# Nanobody design against azurin

The target was azurin, a small copper-containing electron carrier from Methylobacillus flagellatus. The site consisted mostly of loops, with neighbouring helix and strand residues.

Target sequence: ASNCEVNVSAGDSMAFNTRSIDIPKSCKEFTVNFAHTGTASKAGMGHNWVLARSADVNDLAKAGVEAGIDKNFIPPNDPRVLAYTPLVGGGEKTSVTFKPSILKDGESYSFYCSFAFHSFMMRGTVKLVD

Starting nanobody: EVQLVESGGGLVQPGGSLTLSCAASGFTFIPPFMAWYRQAPGKKRELVAGIETDGTTAYMDSVKGRFTISRDNAKNSVYLQMNSLRAEDTAVYYCATVEVDDPNYPYPGTFLWGQGTLVTVSS

Computed backbone of the complex, before any changes:
């Protein structure tokens, strides 16, 4: 895979396969390919990949619970959500492509799973790198 | 050693009630959430209800209005009051939580399941 693309996964143990993602500043676009490696249903152990400022994750996760599973546990039209994949269940895959220019050098960014309560252990860092 | 122990399952008639309890021990820090999952025969495990340390709750749609989750943070215990039980609520119910190393930086945490308690709703 190119250095402007990353494969991320999570399964029935409710954990991402990585705690950090580095995005080269040279990338005009960056793609996250997300896979659910477990067998559990979307309704029970759904996972996605959501990008936000680190300071916003807790508030977004709470708003996501109110939005419900039909909205991927993501508050609709919320500008704090910088990029996201839909929720997927076991054996399913999805992806999202975004422009790294939405990220500012020196700011703190995180990825997390928006499914109810998952962000307490399902989050990691996103950094722009040379 | 961290342990989750569920209790309160049993056989109940449709329309009946049960209270499930889960005691968590061995944690260094109060878990940021505690939850109930269930696994019905032939089905995948699914989230039933969860509760955070601040009392924020979430429920699956099919149990809203019938089930109530509560927690006692001092005892690291969570309770599920199940009312108006239906045959489709028959399942093994599992308590779940996360063990954290730092309450201000909870990941990587370890997701944990209990042993399960069987609830059978049958005439």
């Amino acid at each position: 895979a190119s250095n402007c693309e990353v494969n991320v996964s999570a399964g029935d143990s409710m954990a991402f396969n990585t705690r950090s993602i580095d995005i080269p500043k040279s990338c005009k676009e960056f793609t996250v390919n997300f896979a659910h490696t477990g067998t559990a249903s979307k309704a029970g152990m759904g996972h996605n990949w959501v990008l936000a400022r680190s300071a916003d994750v807790n508030d977004l996760a709470k708003a996501g619970v109110e939005a419900g599973i039909d909205k991927n546990f993501i508050p609709p039209n919320d500008p704090r959500v910088l990029a996201y994949t839909p929720l997927v269940g076991g054996g399913e895959k999805t992806s999202v492509t975004f422009k790294p220019s939405i990220l500012k050098d020196g700011e703190s960014y995180s990825f997390y799973c928006s499914f109810a309560f998952h962000s307490f252990m399902m989050r990691g860092t996103v950094k722009l790198v040379d | 050693e961290v342990q989750l122990v569920e209790s309160g399952g049993g056989l109940v008639q449709p329309g009946g009630s049960l209270t499930l309890s889960c005691a968590a021990s061995g944690f260094t820090f109060i878990p940021p959430f505690m939850a109930w999952y269930r696994q019905a025969p032939g089905k995948k495990r699914e989230l039933v209800a969860g509760i955070e340390t601040d009392g924020t709750t979430a429920y699956m749609d099919s149990v809203k209005g019938r089930f109530t989750i509560s927690r006692d943070n001092a005892k690291n215990s969570v309770y599920l009051q199940m009312n108006s039980l239906r045959a489709e609520d028959t399942a093994v119910y599992y308590c779940a939580t996360v063990e954290v190393d730092d309450p201000n930086y909870p990941y990587p945490g370890t997701f944990l399941w209990g042993q399960g308690t069987l609830v059978t709703v049958s005439s």

All structures and changes in binding described here were predicted, and none was measured. Numbering is sequential along each chain rather than by an antibody scheme. Each mutant was made from, and compared with, the template, meaning the best binder so far.

## 1. Gly50→Thr

Gly50→Thr: probably a worse binder, by prediction. In CDR2, glycine had only grazed azurin's Phe117, whereas threonine pressed against it. The binder's Ala35 and Tyr37 also reached that ring, but its Glu52 lost it, and its Phe33 left target Phe120. The added bulk may have disturbed the surrounding fit.

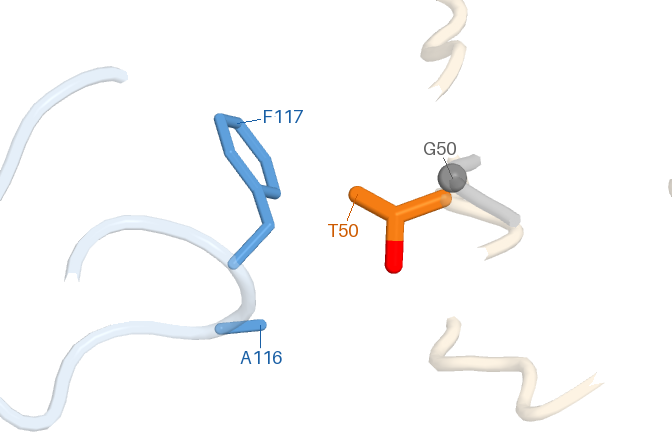
Gly50→Thr beside target Ala116 and Phe117, with the old side chain gray, the new one orange and target residues blue. Throughout, dashed lines are the polar contacts of just the one model drawn; the text counts only contacts that most of the models share.

## 2. Ile51→Trp + Tyr107→Leu

Per the model, Ile51→Trp + Tyr107→Leu probably did not alter affinity. Either residue at CDR2 position 51 only brushed target Phe117. In CDR3, Tyr107 had rested against target Met121 and Arg123, while leucine just skimmed Arg19 and Met121. New contacts, including binder Val100 with target Met121, may have offset the losses. The template stayed unchanged.

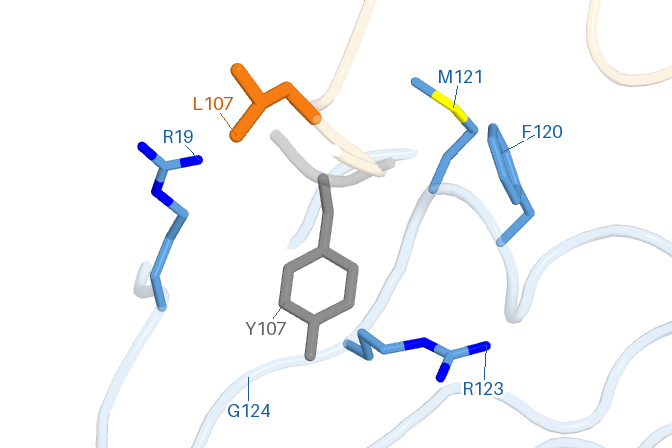
Tyr107→Leu with target Arg19, Met121 and Arg123.

## 3. Phe33→Val + Phe111→Ala

Once Phe33→Val + Phe111→Ala was introduced, predicted binding weakened. Phe33 in CDR1 had touched azurin's Met14, Phe117 and Phe120, and Phe111 in CDR3 its Met14 and Met45. The mutant could not be placed reliably. Removing both rings plausibly cost too much hydrophobic surface, though neither swap was tested alone.

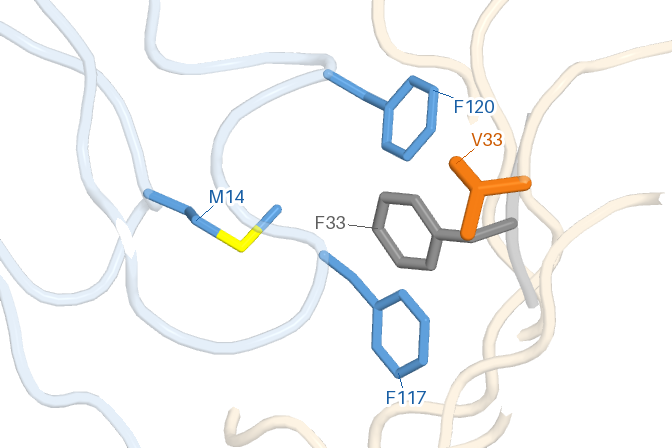
Phe33→Val with target Met14, Phe117 and Phe120.

## 4. Pro108→Ala

Following Pro108→Ala, the complex showed slightly improved binding in the model. This CDR3 proline had leaned on target Arg19, which alanine hardly reached. The contacts did not explain the gain, although removing proline's constraint may have relaxed the loop. This mutant became the template.

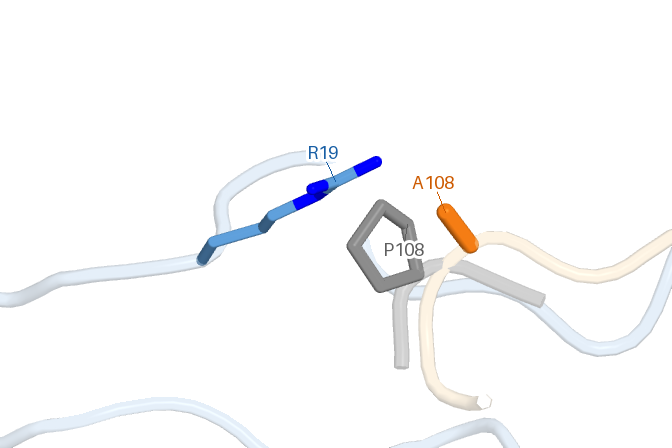
Pro108→Ala beside target Arg19.

## 5. Glu52→Met + Gly109→Tyr

With Glu52→Met + Gly109→Tyr in place, azurin was predicted to be engaged far worse than by the template. Glu52 in CDR2 had formed a salt bridge with target Lys62 and touched Phe117 and Phe120, while Gly109 in CDR3 had grazed target Met121. No dependable pose emerged, so the lost charge and crowding by tyrosine remained only possible causes.

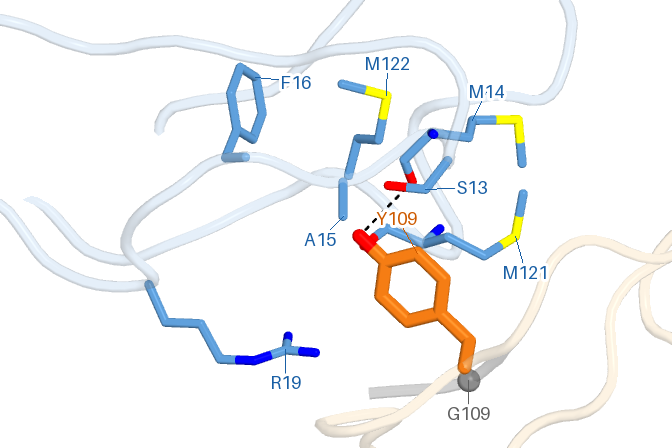
Gly109→Tyr with target Met14, Arg19 and Met121.

## 6. Tyr107→Asp

With Tyr107→Asp, the modelled binder gripped the target slightly better. Tyrosine had lain against azurin's Phe120, Met121 and Arg123, hydrogen bonding to the last. Aspartate kept the Met121 contact and formed a salt bridge with target Arg19, which binder Tyr105 no longer touched. The charge pair apparently outweighed the lost aromatic contacts, and the swap was kept.

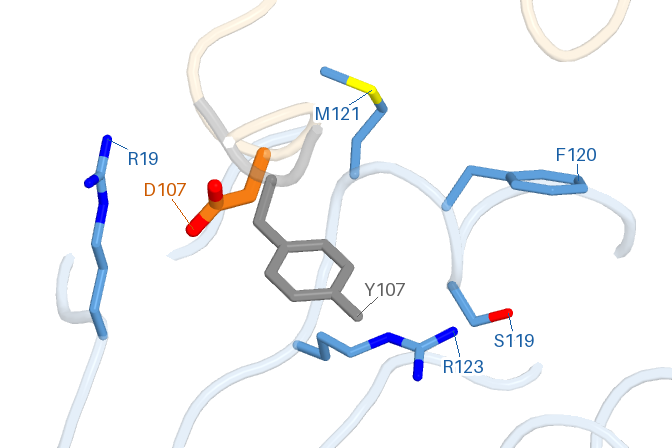
Tyr107→Asp with target Arg19, Phe120, Met121 and Arg123.

## 7. Asn104→Ser + Phe111→Leu

Asn104→Ser + Phe111→Leu: probably a better binder, as computed. CDR3 position 104 made no stable target contact before or after. Leu111 kept azurin's Met14 but gave up Met45, and binder Ala58 gained target Val65. A smaller hydrophobic side chain may have seated the binder better, but neither swap could be credited alone. Both were carried forward.

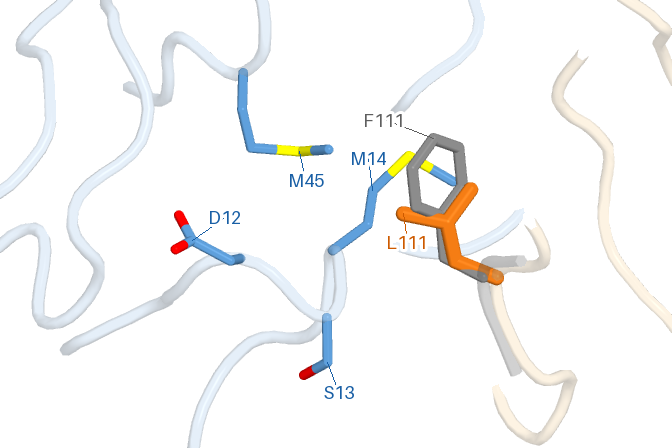
Phe111→Leu with target Met14 and Met45.

## 8. Asp54→Phe + Asp107→Ser

Per the model, Asp54→Phe + Asp107→Ser probably lowered affinity. Asp54 in CDR2 had paired with target Lys62, whereas phenylalanine found no lasting partner. Ser107 still touched target Met121 but lost the bridge to Arg19. The binder's Glu52 and Thr56 also lost their polar bonds to Lys62, so weaker pairing with both basic residues was a likely cause.

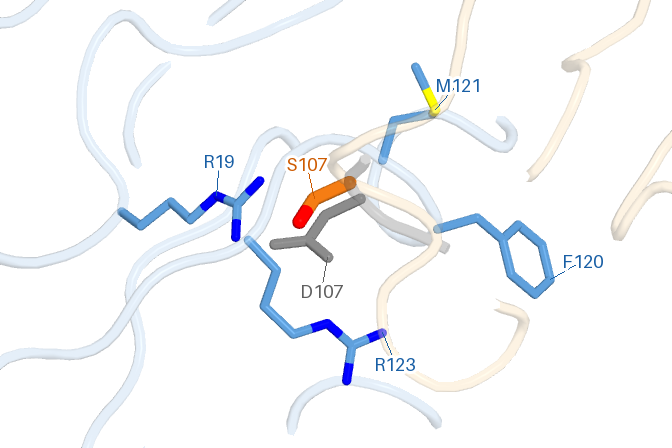
Asp107→Ser with target Arg19 and Met121.

## 9. Asp107→Gly

Once Asp107→Gly was introduced, the nanobody became a weaker binder in the prediction. Glycine traded the salt bridge with target Arg19 for a backbone hydrogen bond to Met121. Binder Tyr105 reached azurin's Arg19 and Arg123, but framework contacts with its Ser41, Ala43 and Gly44 disappeared. This single swap supported a role for aspartate's charge in that pose.

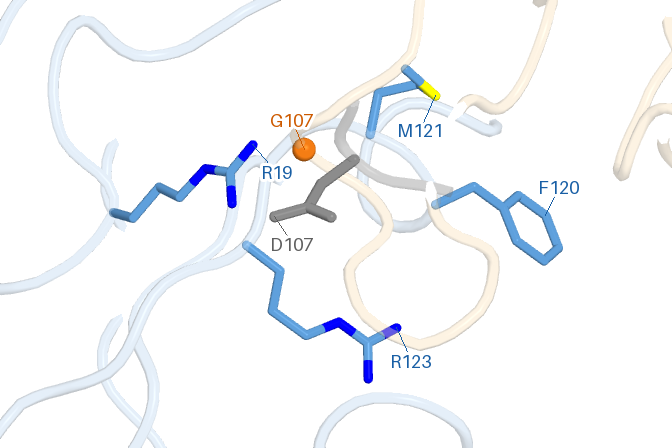
Asp107→Gly with target Arg19, Met121 and Arg123.

## 10. Glu52→Phe + Tyr105→Gly

Following Glu52→Phe + Tyr105→Gly, the complex showed improved computed binding. Phe52 gave up the salt bridge but lay against azurin's Lys62 and Val65 as well as Phe117 and Phe120, a surface that plausibly suited a nonpolar ring. In CDR3, Tyr105 had lacked a stable contact, while the Gly105 backbone hydrogen bonded to target Arg123. The binder shifted, bringing its Phe33 onto target Met121 and its Tyr37 onto target Met14. Both swaps entered the template.

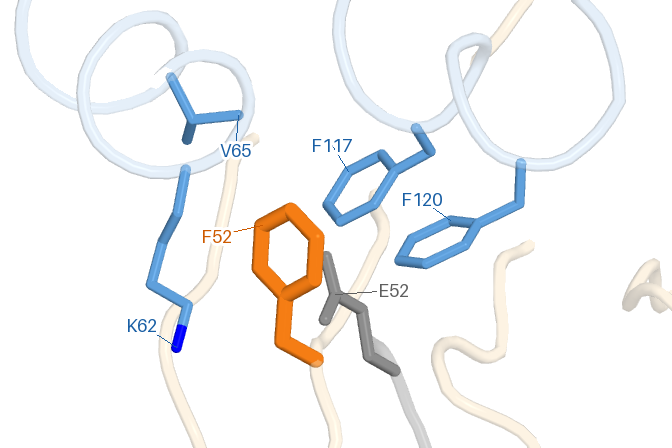
Glu52→Phe with target Lys62, Val65, Phe117 and Phe120.

## 11. Pro103→Tyr + Ala108→Tyr

With Pro103→Tyr + Ala108→Tyr in place, predicted engagement of azurin was far worse than the template's. Pro103 in CDR3 had touched target Phe120 and bonded to Asn58 through its backbone, but Tyr103 held neither. Position 108 moved from target Met121 to Asn58, Phe120 and Arg123, and binder Gly105 lost its bond to Arg123. The two large rings may have forced an unfavorable loop shape despite the new contacts.

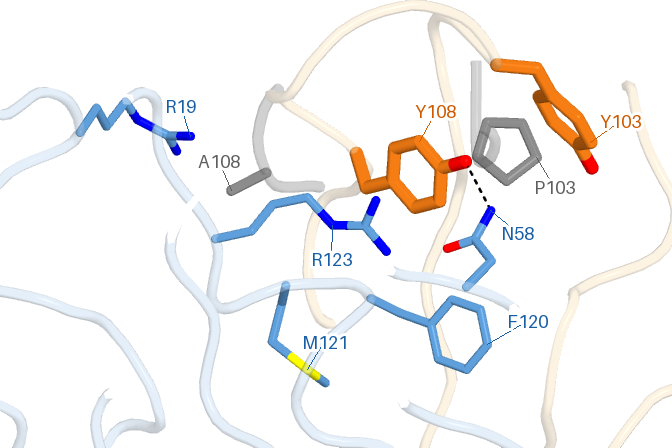
Pro103→Tyr + Ala108→Tyr with target Asn58, Phe120, Met121 and Arg123.

## 12. Phe52→Glu

With Phe52→Glu, the binder was predicted to grip the target far worse. Glutamate regained the salt bridge to azurin's Lys62 and kept Phe117, but lost Val65 and Phe120. The pose shifted, taking binder Phe33 off target Phe120 and Met121. This reversal isolated position 52 and suggested that, with Gly105 present, hydrophobic contact there mattered more than the charge pair.

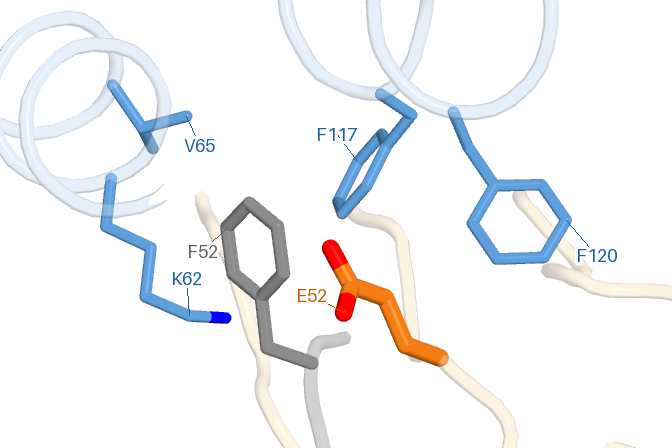
Phe52→Glu with target Lys62, Val65, Phe117 and Phe120.

## 13. Pro32→Trp + Ala108→Asp

Pro32→Trp + Ala108→Asp: probably a far worse binder, according to the model. Pro32 in CDR1 had sat against target Phe120, and Ala108 against target Met121. The mutant's position on azurin was uncertain. Tryptophan's bulk, a charge beside methionine, or both could have been responsible.

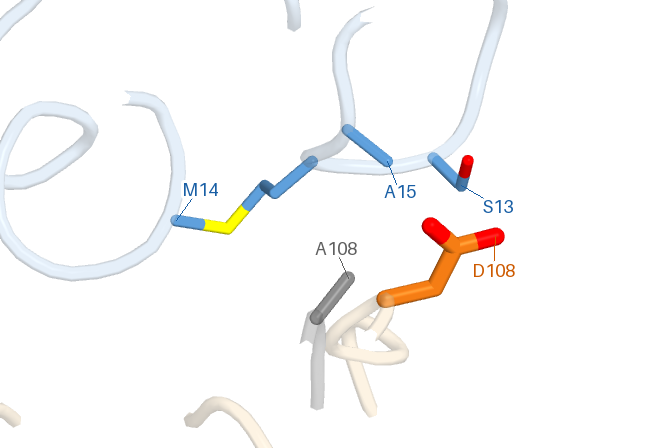
Ala108→Asp near target Ser13, Met14 and Ala15, with the old binder laid onto the new pose.

## 14. Phe52→Tyr + Gly105→Asp

Per the model, Phe52→Tyr + Gly105→Asp probably lowered affinity sharply. Tyr52 kept azurin's Lys62 and Phe117 but lost Val65 and Phe120. Asp105 exchanged the backbone bond to target Arg123 for a salt bridge with Arg19. The pose shifted, and binder Phe33 again left target Phe120 and Met121. Either the added hydroxyl or the loss of glycine's flexibility may have upset the fit.

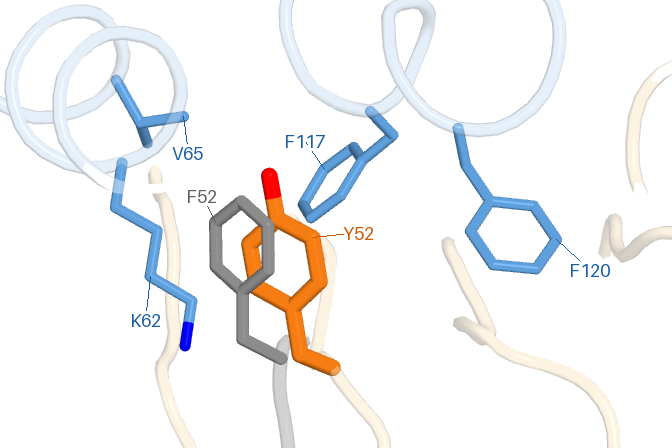
Phe52→Tyr with target Lys62, Val65, Phe117 and Phe120.

## Final design and site preferences

Mutant 10 was the best overall, with a confidently modelled interface and far better predicted binding than the start. It carried Glu52→Phe + Asn104→Ser + Tyr105→Gly + Tyr107→Asp + Pro108→Ala + Phe111→Leu.

Final nanobody: EVQLVESGGGLVQPGGSLTLSCAASGFTFIPPFMAWYRQAPGKKRELVAGIFTDGTTAYMDSVKGRFTISRDNAKNSVYLQMNSLRAEDTAVYYCATVEVDDPSGPDAGTLLWGQGTLVTVSS

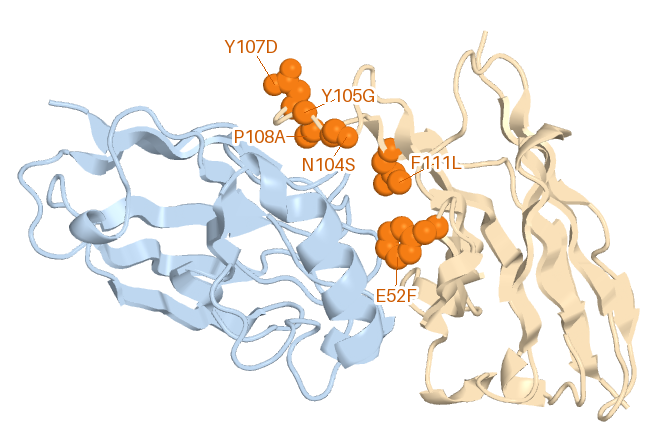
The final complex, with azurin pale blue, the binder pale orange and side chains that differ from the start as orange spheres.

The predictions favored hydrophobic cover for azurin's Phe117, Phe120 and Met121, supplied chiefly by the binder's Pro32, Phe33, Phe52, Val98 and Pro103. Phenylalanine at 52 had the clearest support. The binder's Tyr37, Leu111 and Trp113 covered target Met14, and its acidic Asp54 paired with target Lys62. Aspartate at binder position 107 helped in the earlier pose, although its salt bridge was absent from the final interface.

In CDR3, the predictions favored small residues: Ala108 against target Met121, and Gly105 and Gly109 bonding through their backbones to target Arg123 and Phe120. They argued against returning glutamate to binder position 52. On the less specific evidence of paired swaps, they also argued against shrinking binder residues 33 and 111 together, removing both aspartates at 54 and 107, or placing large aromatic side chains at 32, 103, 108 or 109.